Mutating an antibody Fv against a Coniochaeta chromo domain-containing protein

The target, a chromo domain-containing protein from Coniochaeta ligniaria NRRL 30616, or possibly one domain of it: MDPPDVPPTESGCNDDVLSILDHRLDASGEANVAWFHVQTTQPTTYAWRHETDMWVDKKEMVLAYWKGFDGGRDGQLGVDPSNGPWLPARILNERPKRKKRYQIEWVGYDEDTWEPADTLALHHQHLIDQWVQRLAEQGALQQIAEEVAVQG

The starting antibody Fv: VH: DVQLVESGGGLVQPGGSRKLSCAASGFDFGDYFMHWVRQAPEKGLEWVAYIFMKRGGIYYADTVKGRFTISRDNPKNTLFLQMTSLRSEDTAMYYCARGGHYPLEKKNYMDVWGAGTTVTVSS VL: DIQLTQSPASLAVSLGQRVTISCRASESVNYLGVNQMQWYQQKPGQPPKLLIYAASNLESGVPARFSGSGSGTDFSLNIHPVEEDDIAMYFCQQTRKIPKTFGGGTKLEIK

The site centres on a target loop running from Asp80 to Trp86. Beside it lie Trp106 and an acidic stretch from Asp110 to Glu115, followed by Pro116 and the helical residues Thr119 and Leu120. Target residues carry no prefix, while H: and L: mark the antibody's heavy and light chains, each numbered sequentially rather than by an antibody convention.

At the start, H:Phe33, H:Tyr50, H:Tyr59, H:Asn108 and the light chain gather around the target loop, and CDR-H3 lays H:Pro103 and H:Leu104 against Trp106. All structures and binding effects here are computed estimates, which experiments would have to confirm. Each trial mutates the best design so far, called the template.

Trial 1 makes L:N30D, and the variant is predicted to bind much like the template. This CDR-L1 position has no lasting contact with the target as either asparagine or aspartate, so the added charge has no obvious partner. A few contacts appear elsewhere, including a salt bridge from H:Lys54 to Asp112, but the mutation is not kept.

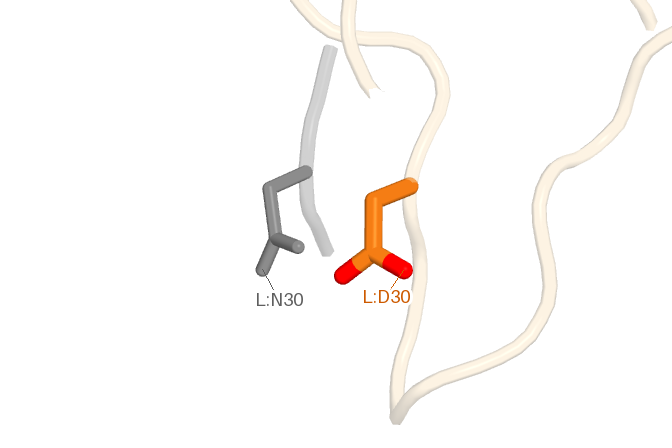
L:N30D, with no target residue near enough to draw; close-ups show the old side chain in gray, the new one in orange and target residues in blue. Dashes in these pictures mark polar contacts in a single prediction; the description keeps to bonds found in a majority of the models.

In trial 2, put simply, H:Y59S leaves the modelled Fv sticking about as tightly as before. The CDR-H2 tyrosine hydrogen-bonds to the backbone of Val79 and rests against Pro81, and the short serine gives up both. In this pose those contacts seem dispensable. The template keeps its tyrosine.

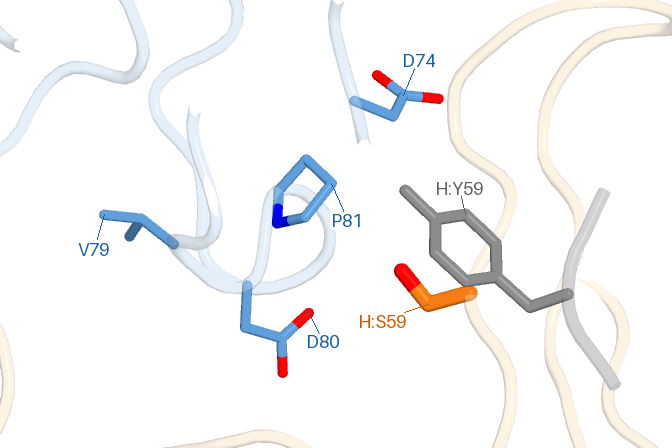
H:Y59S beside target residues Asp74, Val79, Asp80 and Pro81.

Trial 3 evaluates H:Y50N, and the computed call is neutral. In CDR-H2, H:Tyr50 hydrogen-bonds to Asp80 and leans on Ser82, whereas asparagine holds on to neither. Elsewhere H:Met53 reaches Trp106 and the H:Gly57 backbone bonds to Asp74, while some packing on Glu115 and Pro85 is lost. These changes may cancel, and the template stands.

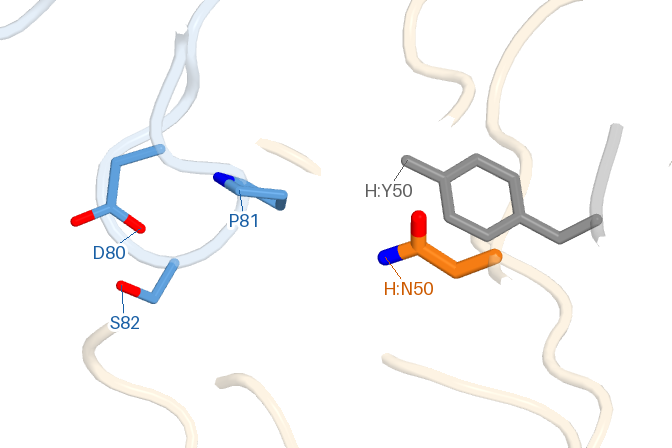
H:Y50N with target residues Asp80, Pro81 and Ser82.

Against the template, H:M53L in trial 4 is predicted to leave binding essentially unchanged. The CDR-H2 methionine only grazes Glu111, while the branched leucine settles against both Glu111 and Trp86. The extra packing brings no evident advantage, so methionine stays.

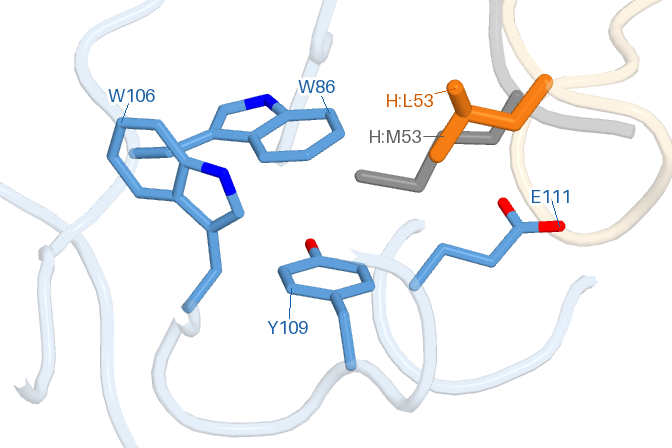
H:M53L among target residues Trp86, Trp106, Tyr109 and Glu111.

Trial 5, H:L104I, basically pushes predicted binding nowhere. Leucine and isoleucine at this CDR-H3 position both sit against Trp106, Glu115, Thr119 and Leu120. The patch apparently accepts an aliphatic side chain of this size with either branching pattern. Leucine is retained.

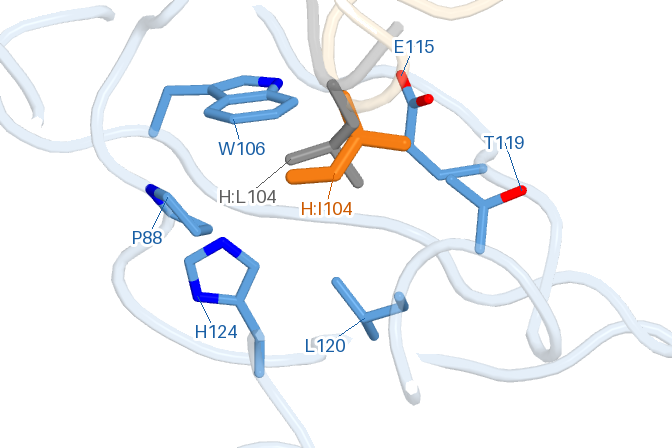
H:L104I with target residues including Trp106, Glu115, Thr119 and Leu120.

The H:E105S variant of trial 6 is expected to bind about as well as the template. Glutamate packs against Thr119 and hydrogen-bonds to it, while serine merely brushes Asn83, Gly84 and Pro85. Other residues may compensate: H:Pro103 gains a backbone hydrogen bond with Trp86, H:Lys106 meets Pro85, and H:Asp31 pairs with Arg101. This CDR-H3 mutation is not carried forward.

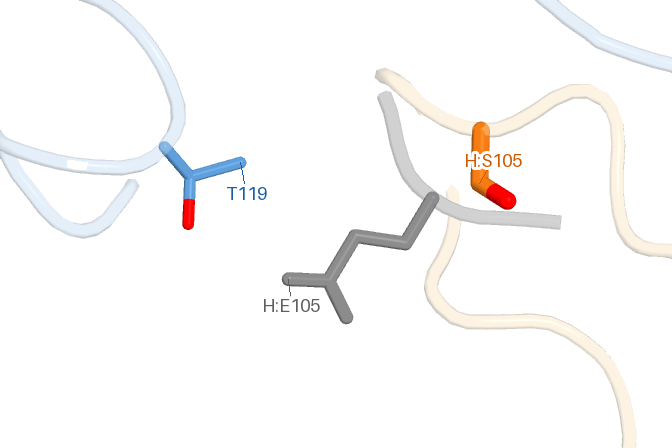
H:E105S next to target residue Thr119.

In trial 7, H:Y50K makes the Fv stick less tightly in the prediction. Lysine might look like a natural partner for Asp80, to which the tyrosine hydrogen-bonds, but the variant cannot be placed on the target reliably, so there are no new contacts to interpret. Since asparagine is tolerated here, losing the ring is unlikely to be the whole cause. A long, charged side chain may simply be hard to accommodate. Tyrosine stays.

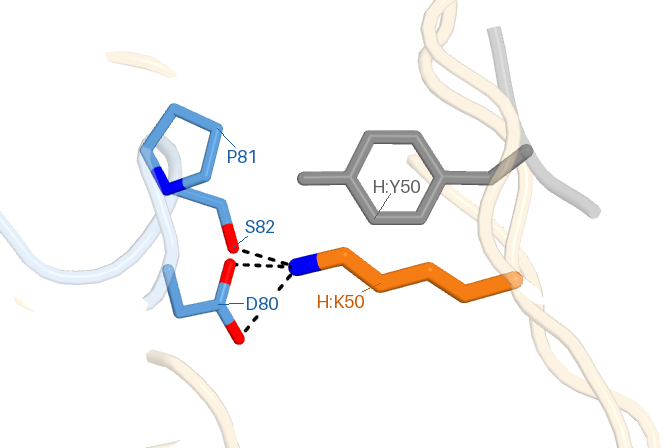
H:Y50K with target residues Asp80, Pro81 and Ser82.

Trial 8 evaluates H:G100V, and the computed call is strongly favorable. Neither glycine nor valine at this CDR-H3 position makes a sustained target contact, yet the Fv shifts on the target. In CDR-H1, H:Asp28 and H:Asp31 gain salt bridges to Lys97 and Arg95, respectively. H:Tyr50 moves its hydrogen bond from Asp80 to the Pro81 backbone, and H:Phe33 leaves Pro81 and Ser82. Valine allows far fewer backbone conformations than glycine, so it plausibly acts indirectly, by shaping the loop. This variant becomes the template.

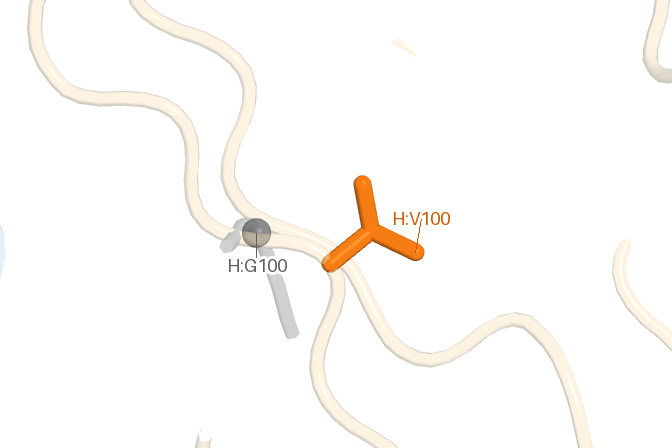
H:G100V, with no target residue near enough to draw.

Against that template, H:F29D in trial 9 is predicted to leave a far poorer binder. The CDR-H1 phenylalanine has no persistent target contact, and aspartate gains a salt bridge to Arg95. However, the pose shifts, H:Asp28 and H:Asp31 lose their salt bridges, and H:Phe33 and H:Tyr50 recover contacts from the starting pose. Phenylalanine here usually packs inside an antibody domain and supports CDR-H1, so a charge probably unsettles the loop. The mutation is dropped.

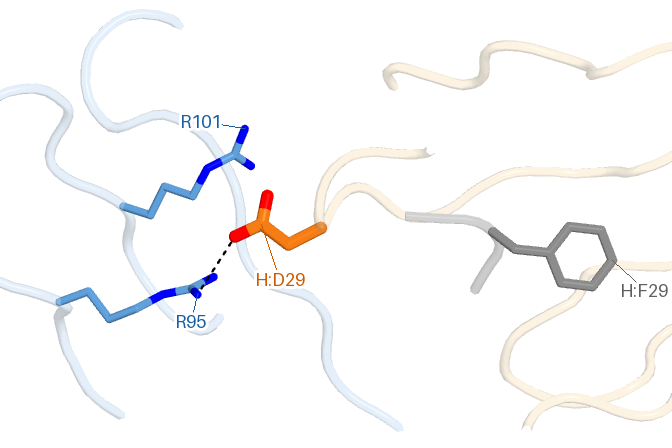
H:F29D near target residues Arg95 and Arg101, with the old binder laid onto the new pose.

Trial 10, H:Y59M, pushes predicted binding downward. In the current pose the tyrosine hydrogen-bonds to Asp74 and lies against Pro81. Methionine preserves the packing but has no hydroxyl for Asp74, and among other rearrangements the salt bridge from H:Asp28 to Lys97 disappears. Serine is tolerated in the earlier pose, where the Asp74 bond is absent, which suggests that the shift has made this tyrosine more valuable. It remains in the template.

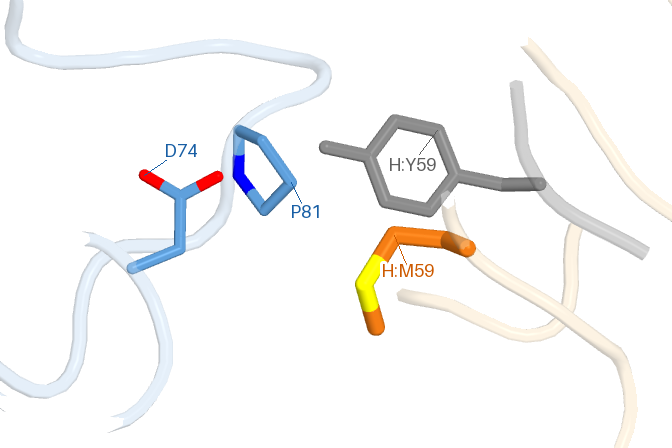
H:Y59M beside target residues Asp74 and Pro81.

The H:Y102T variant of trial 11 is a stronger predicted binder than the template. The CDR-H3 tyrosine hydrogen-bonds to Arg101 and packs against it and Pro116, whereas the smaller threonine rests on Glu115. H:Pro103 now reaches Thr113, and H:Arg55 meets Asp110 through packing and a backbone hydrogen bond. There are losses too, including the links from H:Asp28 to Lys97 and from H:Glu105 to Thr119. Removing the bulky ring may let the heavy chain sit better along the acidic stretch. The mutation joins H:G100V in the template.

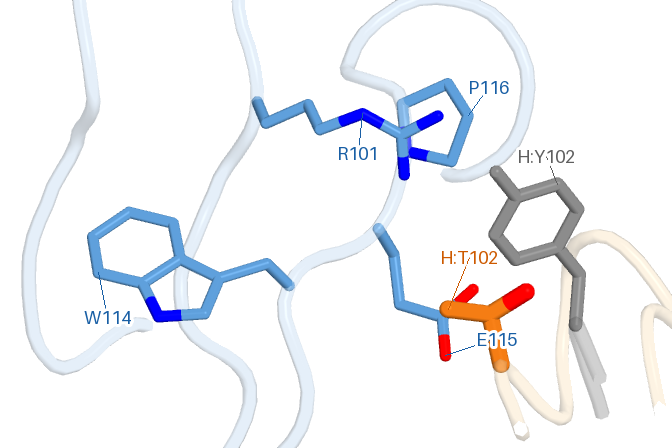
H:Y102T with target residues Arg101, Trp114, Glu115 and Pro116.

In trial 12, put simply, H:K54L loosens the modelled grip on the target. The CDR-H2 lysine forms a salt bridge with Asp112 and bonds to Glu111 through its backbone, while leucine hardly reaches Asp112. The neighbouring backbone bonds from H:Arg55 to Asp110 and from H:Gly56 to Glu111 also go. The positive charge probably helps hold the whole turn against this acidic surface, and lysine is retained.

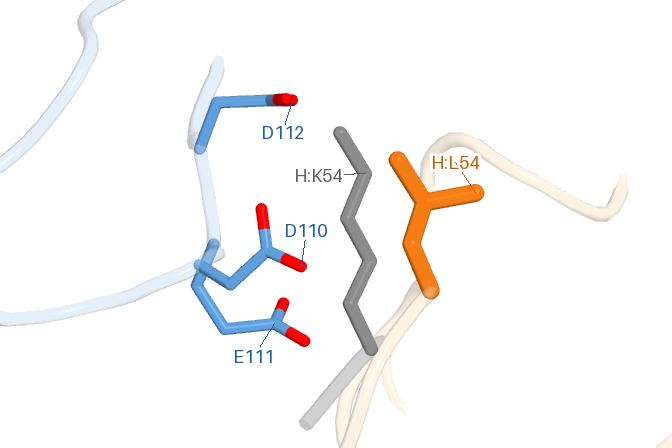
H:K54L beside target residues Asp110, Glu111 and Asp112.

Trial 13 evaluates H:H101F, and the computed call is favorable. The CDR-H3 histidine hydrogen-bonds to the Ser82 backbone, and phenylalanine trades that bond for packing against Asn83 and Trp86. A nonpolar ring likely suits the neighbouring tryptophan better. Elsewhere H:Met53 gains contact with Asp112, while H:Asp31 loses its salt bridge to Arg95 and H:Arg55 its backbone bond to Asp110. The mutation enters the template.

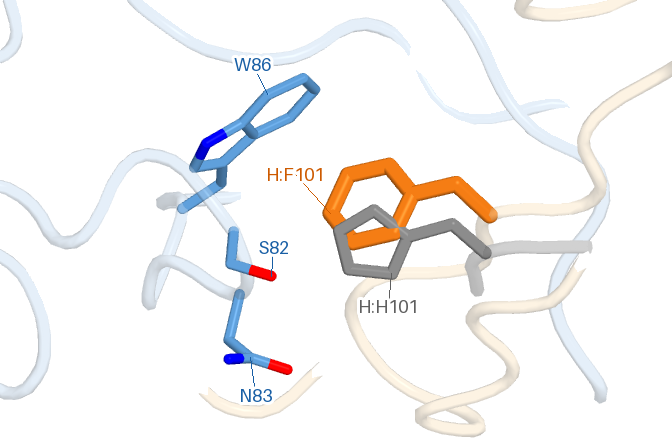
H:H101F with target residues Ser82, Asn83 and Trp86.

Against this template, L:R96D in trial 14 is predicted to leave binding about the same. The CDR-L3 arginine has a salt bridge to Asp80 and bonds to Asn83 through its backbone. Aspartate keeps only the latter, while L:Gln36 gains a hydrogen bond to Asn83 and L:Tyr31 meets Pro85. Tolerance of a charge reversal suggests that the salt bridge is dispensable or compensated. Arginine stays.

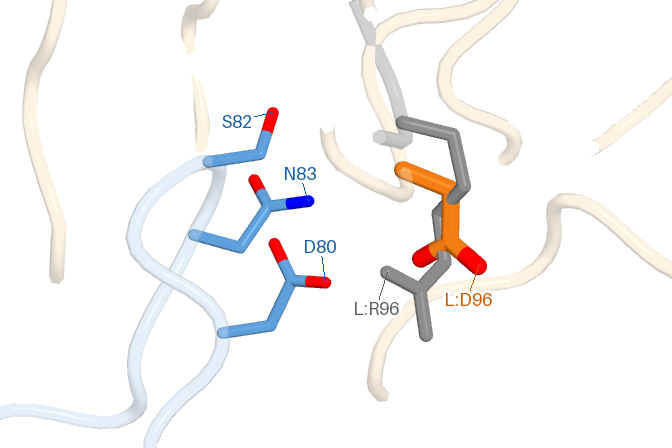
L:R96D with target residues Asp80, Ser82 and Asn83.

The best design is H:G100V+H:H101F+H:Y102T, which has a confidently modelled interface and is predicted to bind far better than the start: VH: DVQLVESGGGLVQPGGSRKLSCAASGFDFGDYFMHWVRQAPEKGLEWVAYIFMKRGGIYYADTVKGRFTISRDNPKNTLFLQMTSLRSEDTAMYYCARGVFTPLEKKNYMDVWGAGTTVTVSS VL: DIQLTQSPASLAVSLGQRVTISCRASESVNYLGVNQMQWYQQKPGQPPKLLIYAASNLESGVPARFSGSGSGTDFSLNIHPVEEDDIAMYFCQQTRKIPKTFGGGTKLEIK

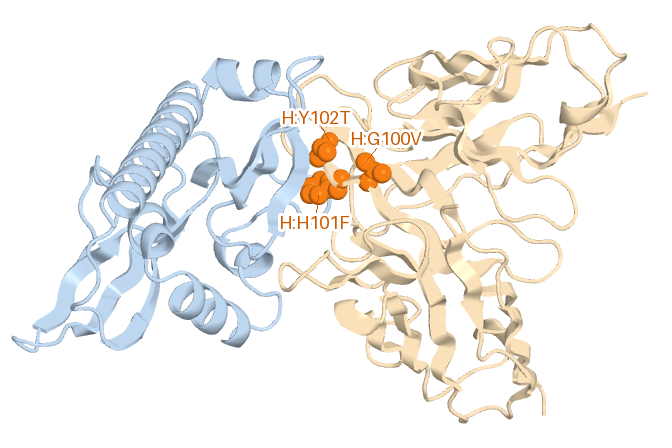
The whole final complex, with the target in pale blue, the binder in pale orange and the side chains that differ from the start as orange spheres.

Against this target, the predictions favor nonpolar CDR-H3 side chains over Trp86 and Trp106: a phenyl ring at H:101, the existing H:Pro103, and leucine or isoleucine at H:104. They prefer threonine to tyrosine at H:102, and strongly prefer valine to glycine at H:100, probably for loop shape. The acidic surface is met by a basic CDR-H2, with H:Lys54 pairing with Asp112, the untested H:Arg55 pairing with Glu60 and Asp110, and the backbone bonding to Glu111. In the final pose, H:Tyr59 supplies a hydrogen bond to Asp74, while H:Asn108 and the CDR-L3 backbone hold the target loop around Ser82 and Asn83.

The predictions disfavor lysine at H:50, leucine in place of H:Lys54, methionine in place of H:Tyr59 and, above all, aspartate in place of H:Phe29. The largest computed gain and loss both come from positions that had no stable target contact, so residues that may support a loop deserve as much attention as those that touch the target.